Student: The target is an AraC family transcriptional regulator from Verrucomicrobiota, possibly just one domain of it.

Target sequence: MRQQIESIAIKHMVCPRCVTSVESIAARLGLQVESVSLGEVKLGQPLAEAELRSFAEALESRGFEILVSKDRRLINRIKSLILERIHYADISSPLKLSAYLAESLNHDYSYLSKVFSSVEAVTVERYSMLQRIERGKELLSYGELNITEIAELLDFSSAAHFSAQFKRETGMSPSQFKKSDRPARRSLDSI

Starting minibinder: SELERAAREYIRRYLPMRAEFRNVIRNPGKYSEETREYARRQLRKKTRRFFRKLRRMLRRIAQ

Co-folded model of the target and the binder:
């Protein structure tokens, strides 16, 4: 028999007094808590909907916030897989994006697409296109590849297709972007 | 040298990738015809790109 333990991620629980505060809230609400540590509450079993609502309200009143952890983690994994695929396009998976995500995440693509769209306000496909264009900007700035080579690397059907999408998303052609581009002036660690 | 190391690393990355593509292409029991055709097209593109880049690297090493 496997023991079921649920973990709830808590934003802003970053100090020992925060942990004590969250423990007090859980105890006051009568919740069966296995442990509380920085950023996390572990439970012996899932909270009922009413319990979760009460917990979230009490946490919010003290400046904490429950992350909707399962869907957010799935969304973040989808984004990470797309970015990895784009950045390593010359040696990446033999699967098209939908099959790649479905296999990597062990979920039907229709489910992944629905969850992503419901949270992110754009489709997985739209997100992928936007990220491919951002990678295109980086490759143009490096100056090592010509426009045809970039289009091929990023899996556009042609240089014309890449240029049209690039202009749609940025307001200028790849050639115009390359001419207007300047060496990076700010640190990459400024984010 | 750095160029020789980069060329060896590039080959080291390419060979397992090719094997992975061939595994998909040769497995109709697990992968649809659409998926296998996509993998075939991508492998042709990646192989052409691989040899083009490798030739450029080797030319620079010989200089």
């Amino acid at each position: 028999m496997r023991q079921q333990i649920e973990s709830i991620a808590i934003k802003h629980m970053v100090c020992p007094r925060c942990v004590t505060s969250v423990e007090s809230i859980a105890a006051r609400l009568g919740l069966q808590v296995e442990s509380v540590s920085l950023g996390e509450v572990k439970l012996g079993q899932p909270l009922a909907e009413a319990e979760l609502r009460s917990f979230a309200e009490a946490l919010e009143s003290r400046g904490f916030e429950i992350l909707v952890s399962k869907d957010r983690r799935l969304i973040n994994r989808i984004k990470s897989l797309i970015l990895e695929r784009i950045h390593y396009a010359d040696i990446s998976s033999p699967l098209k994006l939908s099959a790649y995500l479905a296999e990597s995440l062990n979920h039907d693509y229709s489910y992944l697409s629905k969850v992503f769209s419901s949270v992110e306000a754009v489709t997985v496909e739209r997100y992928s296109m936007l990220q491919r264009i951002e990678r295109g900007k980086e490759l143009l700035s490096y100056g090592e590849l010509n426009i045809t080579e970039i289009a091929e690397l990023l899996d556009f059907s042609s240089a014309a297709h890449f240029s049209a999408q690039f202009k749609r998303e940025t307001g200028m052609s790849p050639s115009q972007f390359k001419k207007s581009d300047r060496p990076a002036r700010r640190s990459l660690d400024s984010i | 040298s750095e160029l020789e190391r980069a060329a060896r690393e590039y080959i080291r990355r390419y060979l397992p990738m090719r094997a992975e593509f061939r595994n998909v292409i040769r497995n109709p029991g697990k992968y649809s015809e659409e998926t296998r055709e996509y993998a075939r097209r991508q492998l042709r593109k990646k192989t052409r790109r691989f040899f083009r880049k490798l030739r450029r690297m080797l030319r620079r090493i010989a200089q």

Tutor: All structures and binding changes here are computed predictions, not measurements.

Student: Tell me if F21L compromises binding.

Tutor: Yes, predicted binding is compromised. This shrinks a hydrophobic side chain in the binder's first helix, but neither version docks convincingly, so contacts cannot say why. The starting design remains the incumbent.

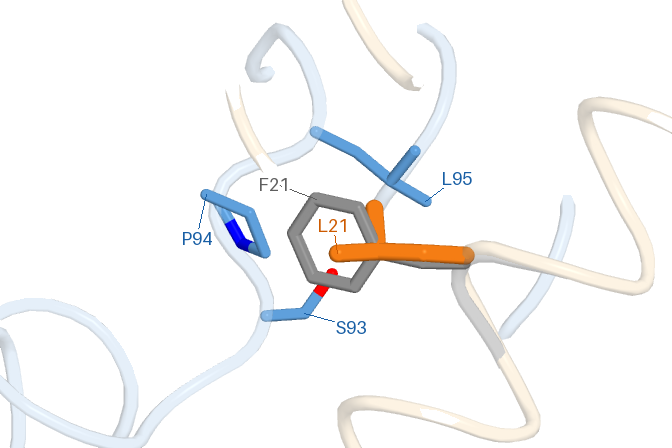
F21L with the old binder overlaid on the new pose: old side chain gray, new one orange, and target S93, P94 and L95 blue. Throughout, dashed lines are the polar contacts of just the one model drawn; the discussion ignores those that don't recur across predictions.

Student: True or false: Q42R would cost the binder some binding.

Tutor: False; predicted binding is retained. This second-helix arginine makes a salt bridge to target D155 and hydrogen bonds to S92 and the S93 backbone. It also nears the target's positive R85, which may offset those bonds. Q42 stays.

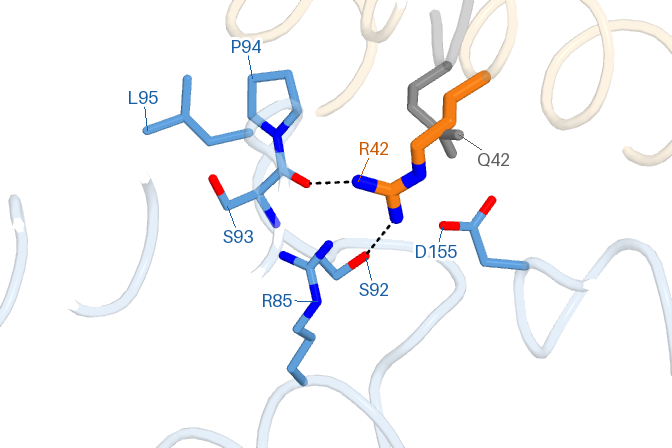
Q42R with target R85, S92, S93, P94, L95 and D155.

Student: Should L15F go into the affinity-maturation round?

Tutor: Optional; predicted binding seems unaffected. The docking is uncertain with either leucine or an aromatic ring at this first-helix position, and the incumbent stands.

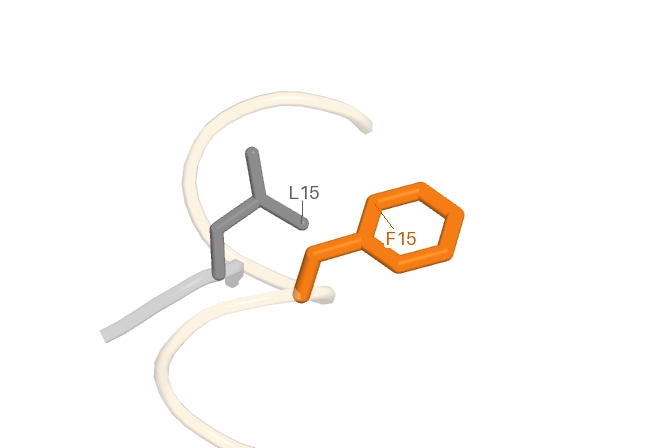
L15F, with no target residue close enough to show.

Student: If L43F were made, would you call the result a stronger or weaker binder?

Tutor: Stronger, as modelled. F43, in the second helix, has no consistent contact with the target, so any benefit is presumably indirect, perhaps through the binder's own packing. This variant becomes the incumbent.

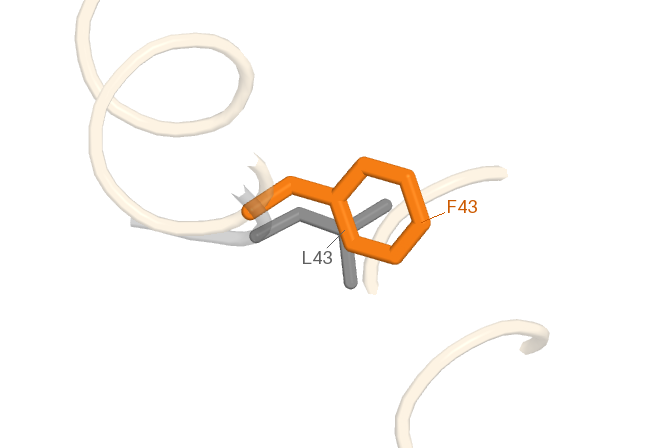
L43F, with no target residue in range.

Student: Tell me if T35D compromises binding.

Tutor: No, predicted binding is intact. In the second helix, threonine grazes target L95, while aspartate only brushes K96 and A99. One marginal contact replaces another, and T35 stays.

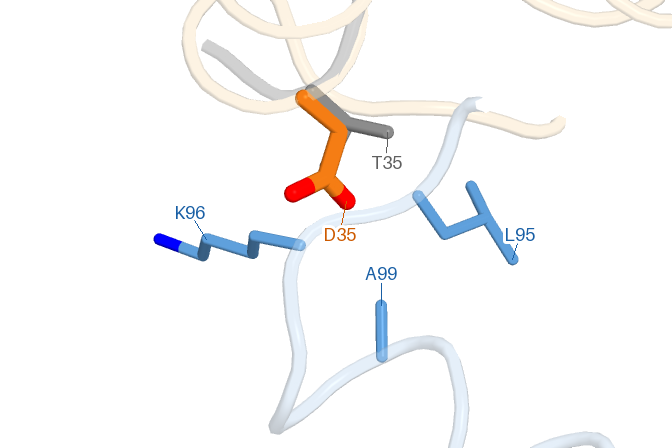
T35D with target L95, K96 and A99.

Student: True or false: I25M would cost some binding.

Tutor: False; the predicted gain is large. Neither side chain at this first-helix position holds on to the target, but binder K46 gains a hydrogen bond to the backbone of target S92. Flexible methionine may let the helices settle differently. I25M joins the incumbent.

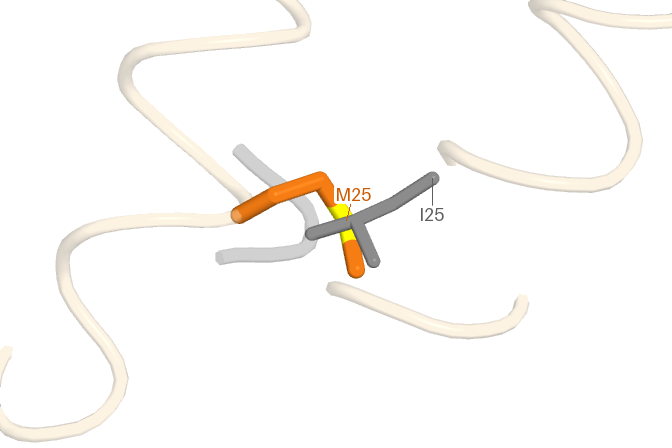
I25M, with no target residue near enough to draw.

Student: On that background, should T35D go into affinity maturation?

Tutor: Optional; modelled binding hardly moves. Aspartate now trades threonine's light touch on target L95 for a salt bridge with K96. The charges match, but such pairs can add little when water competes for them. We keep T35.

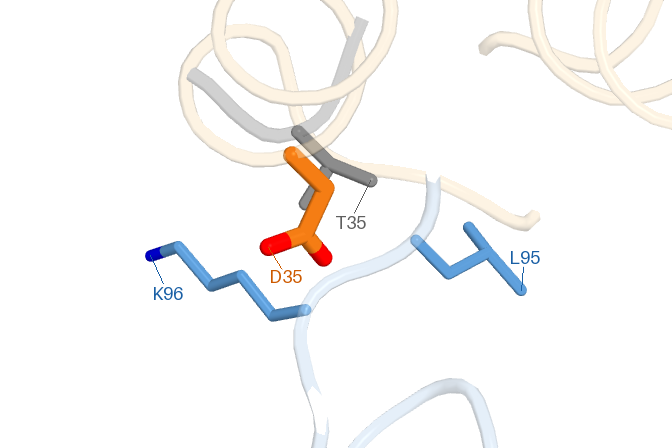
T35D with target L95 and K96.

Student: Would Y14F make a stronger or weaker binder?

Tutor: Neither; the prediction is comparable. Both rings rest against target I91 from the first helix, suggesting that the hydroxyl is dispensable. Binder Y10 stops packing against target D90, at no evident cost. Y14 remains.

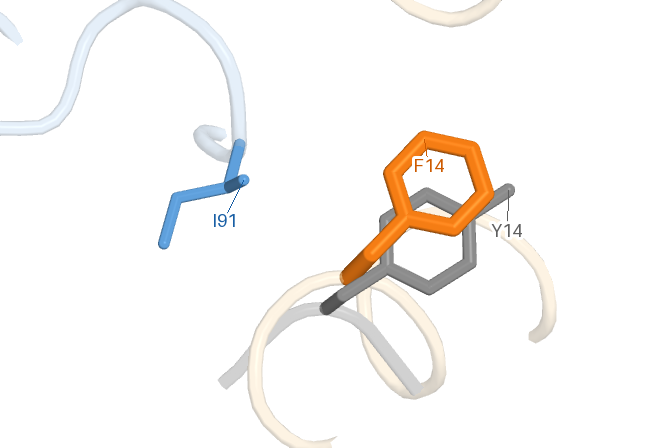
Y14F with target I91.

Student: Tell me if P16E compromises binding.

Tutor: It doesn't; it strengthens predicted binding. Neither residue makes lasting contact with the target. Proline lacks the backbone NH that helices use for hydrogen bonding, so replacing it may steady the first helix. P16E is carried forward.

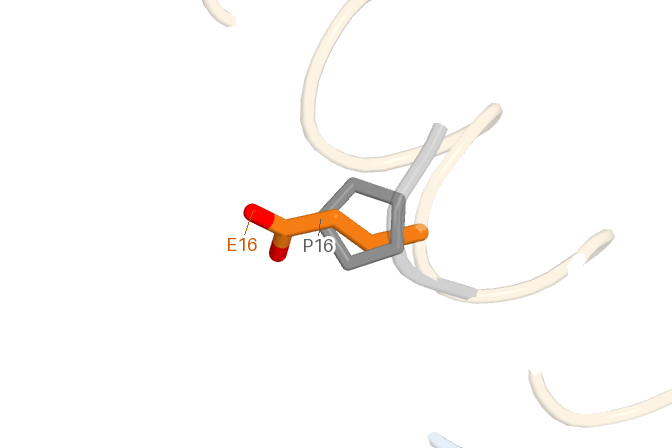
P16E, with no target residue within drawing distance.

Student: True or false: Y10K would cost some binding.

Tutor: True; the predicted loss is large. From the first helix, Y10 hydrogen-bonds to target D90 and lies against both D90 and I91. With lysine, the binder has no reliable placement. A charge complementary to D90 apparently cannot replace the broad ring and its hydroxyl, so Y10 stays.

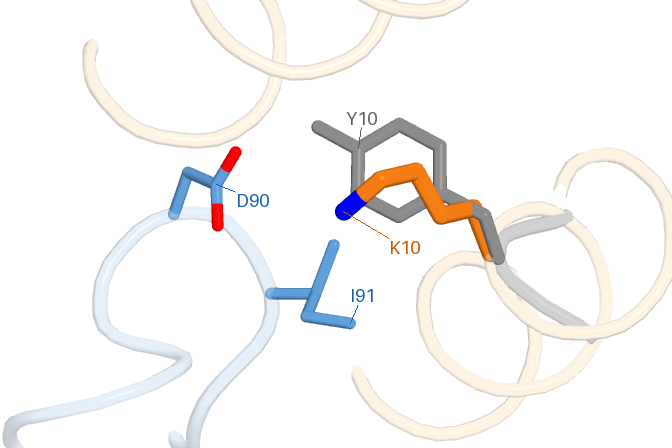
Y10K overlaid on the earlier design's pose, with target D90 and I91.

Student: Should R49P go into affinity maturation?

Tutor: No; it severely undermines predicted binding. R49, in the second helix, forms a salt bridge with target E152 and leans on D90 and L153. Proline cannot offer that reach or charge and probably distorts the helix. The docking becomes uncertain, and the incumbent stands.

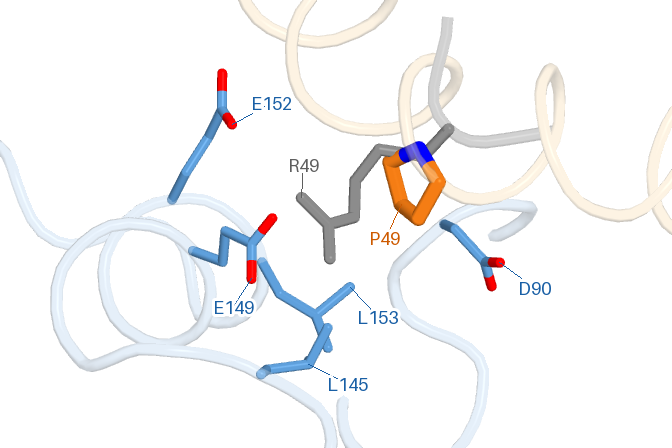
R49P overlaid on the earlier design's pose, with target D90, L145, E149, E152 and L153.

Student: And R49Y: stronger or weaker?

Tutor: Stronger, by prediction. Tyrosine gives up the salt bridge and the target D90 contact, but nestles against L145, E149, E152, L153 and I191, hydrogen-bonding to E152 and the E149 backbone. The site seems to value a large, helix-compatible side chain with nonpolar surface over a positive charge.

Elsewhere, binder L3 meets target L188, binder Y14 meets target I91, and binder K45 bonds to the target's E152 backbone, while binder K30 loses its salt bridge to target E103. This is the new incumbent.

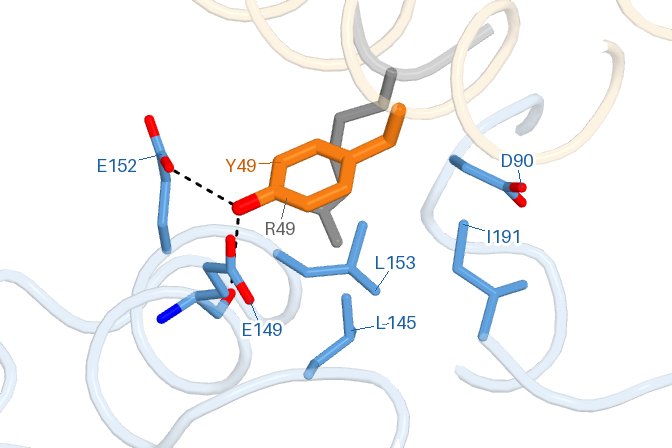
R49Y with target D90, L145, E149, E152, L153 and I191.

Student: Tell me if Y38F compromises binding.

Tutor: No, computed binding holds. The second-helix ring still sits against target L95 and K96, though its hydrogen bond to D155 goes, suggesting that the ring matters more than the hydroxyl. Binder L3 and R56 also lose contact with target L188 and S190, respectively. We keep Y38.

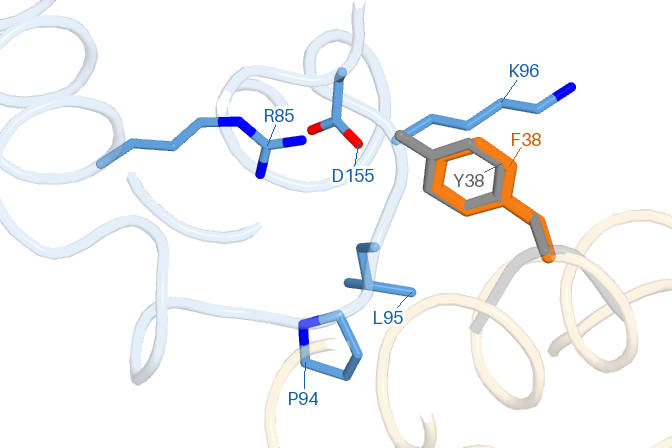
Y38F with target R85, P94, L95, K96 and D155.

Student: True or false: R13H would cost some binding.

Tutor: True, predicted binding falls. R13 reaches from the first helix to form a salt bridge with target E84 while lying along Y88 and I91. Histidine, shorter and mostly neutral, keeps only I91, which probably explains the drop. Binder E34 gains contact with target K96, but binder L3, Y14 and Y49 lose target L188, I91 and I191, respectively. R13 stays.

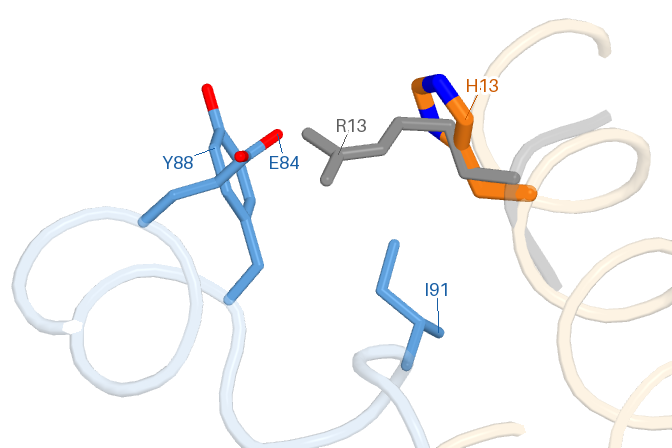
R13H with target E84, Y88 and I91.

Student: Should A39Y go into affinity maturation?

Tutor: No; predicted binding drops sharply. A39, in the second helix, sits against target P94, whereas the tyrosine variant finds no dependable binding mode. There is probably too little room for a ring, so alanine remains.

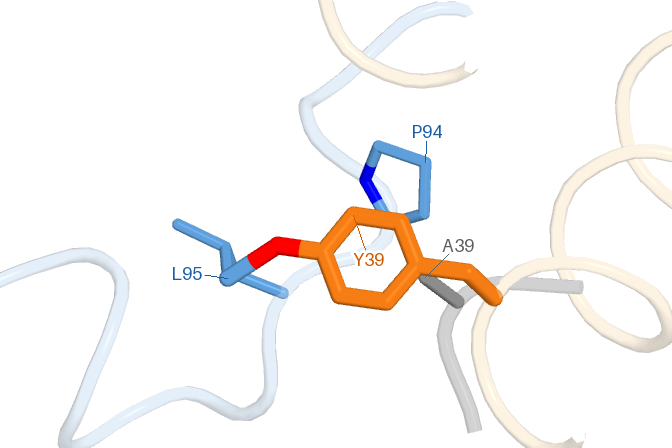
A39Y with target P94 and L95.

Student: Would N23R give a stronger or weaker binder?

Tutor: Neither; it is predicted to be much the same. This first-helix position makes no sustained target contact with either residue. Binder K30 regains its salt bridge with target E103, while binder L3 and R56 let go of target L188 and S190. The incumbent is unchanged.

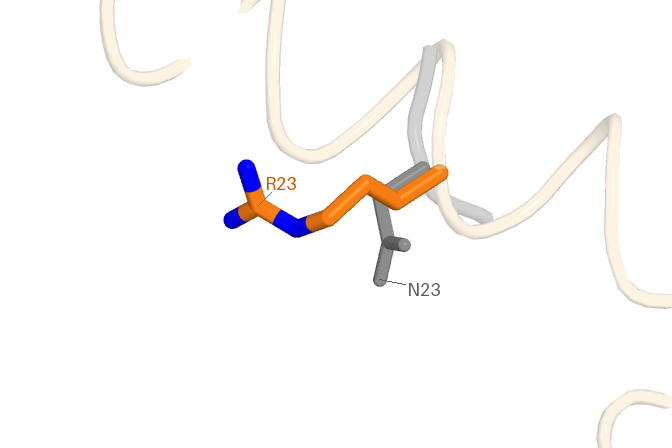
N23R, with no target residue close enough to appear.

Student: Which design comes out best overall?

Tutor: The one carrying P16E+I25M+L43F+R49Y, which docks confidently and is predicted to bind far better than the start.

Its sequence: SELERAAREYIRRYLEMRAEFRNVMRNPGKYSEETREYARRQFRKKTRYFFRKLRRMLRRIAQ

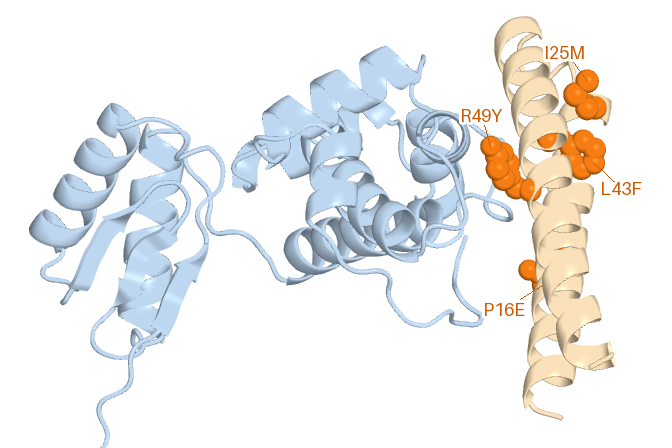
The final complex, with the target pale blue, the binder pale orange and the substituted side chains as orange spheres.

Student: What does this target want from a binder?

Tutor: The predictions favor close coverage of its loop from Y88 to K96. On the binder, that means tyrosine at 10 for target D90 and I91, a long positive side chain at 13 for target E84 and Y88, and a small residue at 39 against target P94. At binder 14 and 38, either tyrosine or phenylalanine serves.

They also favor tyrosine at binder 49, against the target patch around L145, L153 and I191. Binder K45, R48 and R52 pair with target D155, E152 and E149 nearby, although no variant tests them. Away from the interface, binder E16, M25 and F43 seem to help indirectly.

Avoid lysine at binder 10, histidine at 13, bulk at 39 and proline at 16 or 49, and do not count on an added salt bridge alone to improve predicted binding.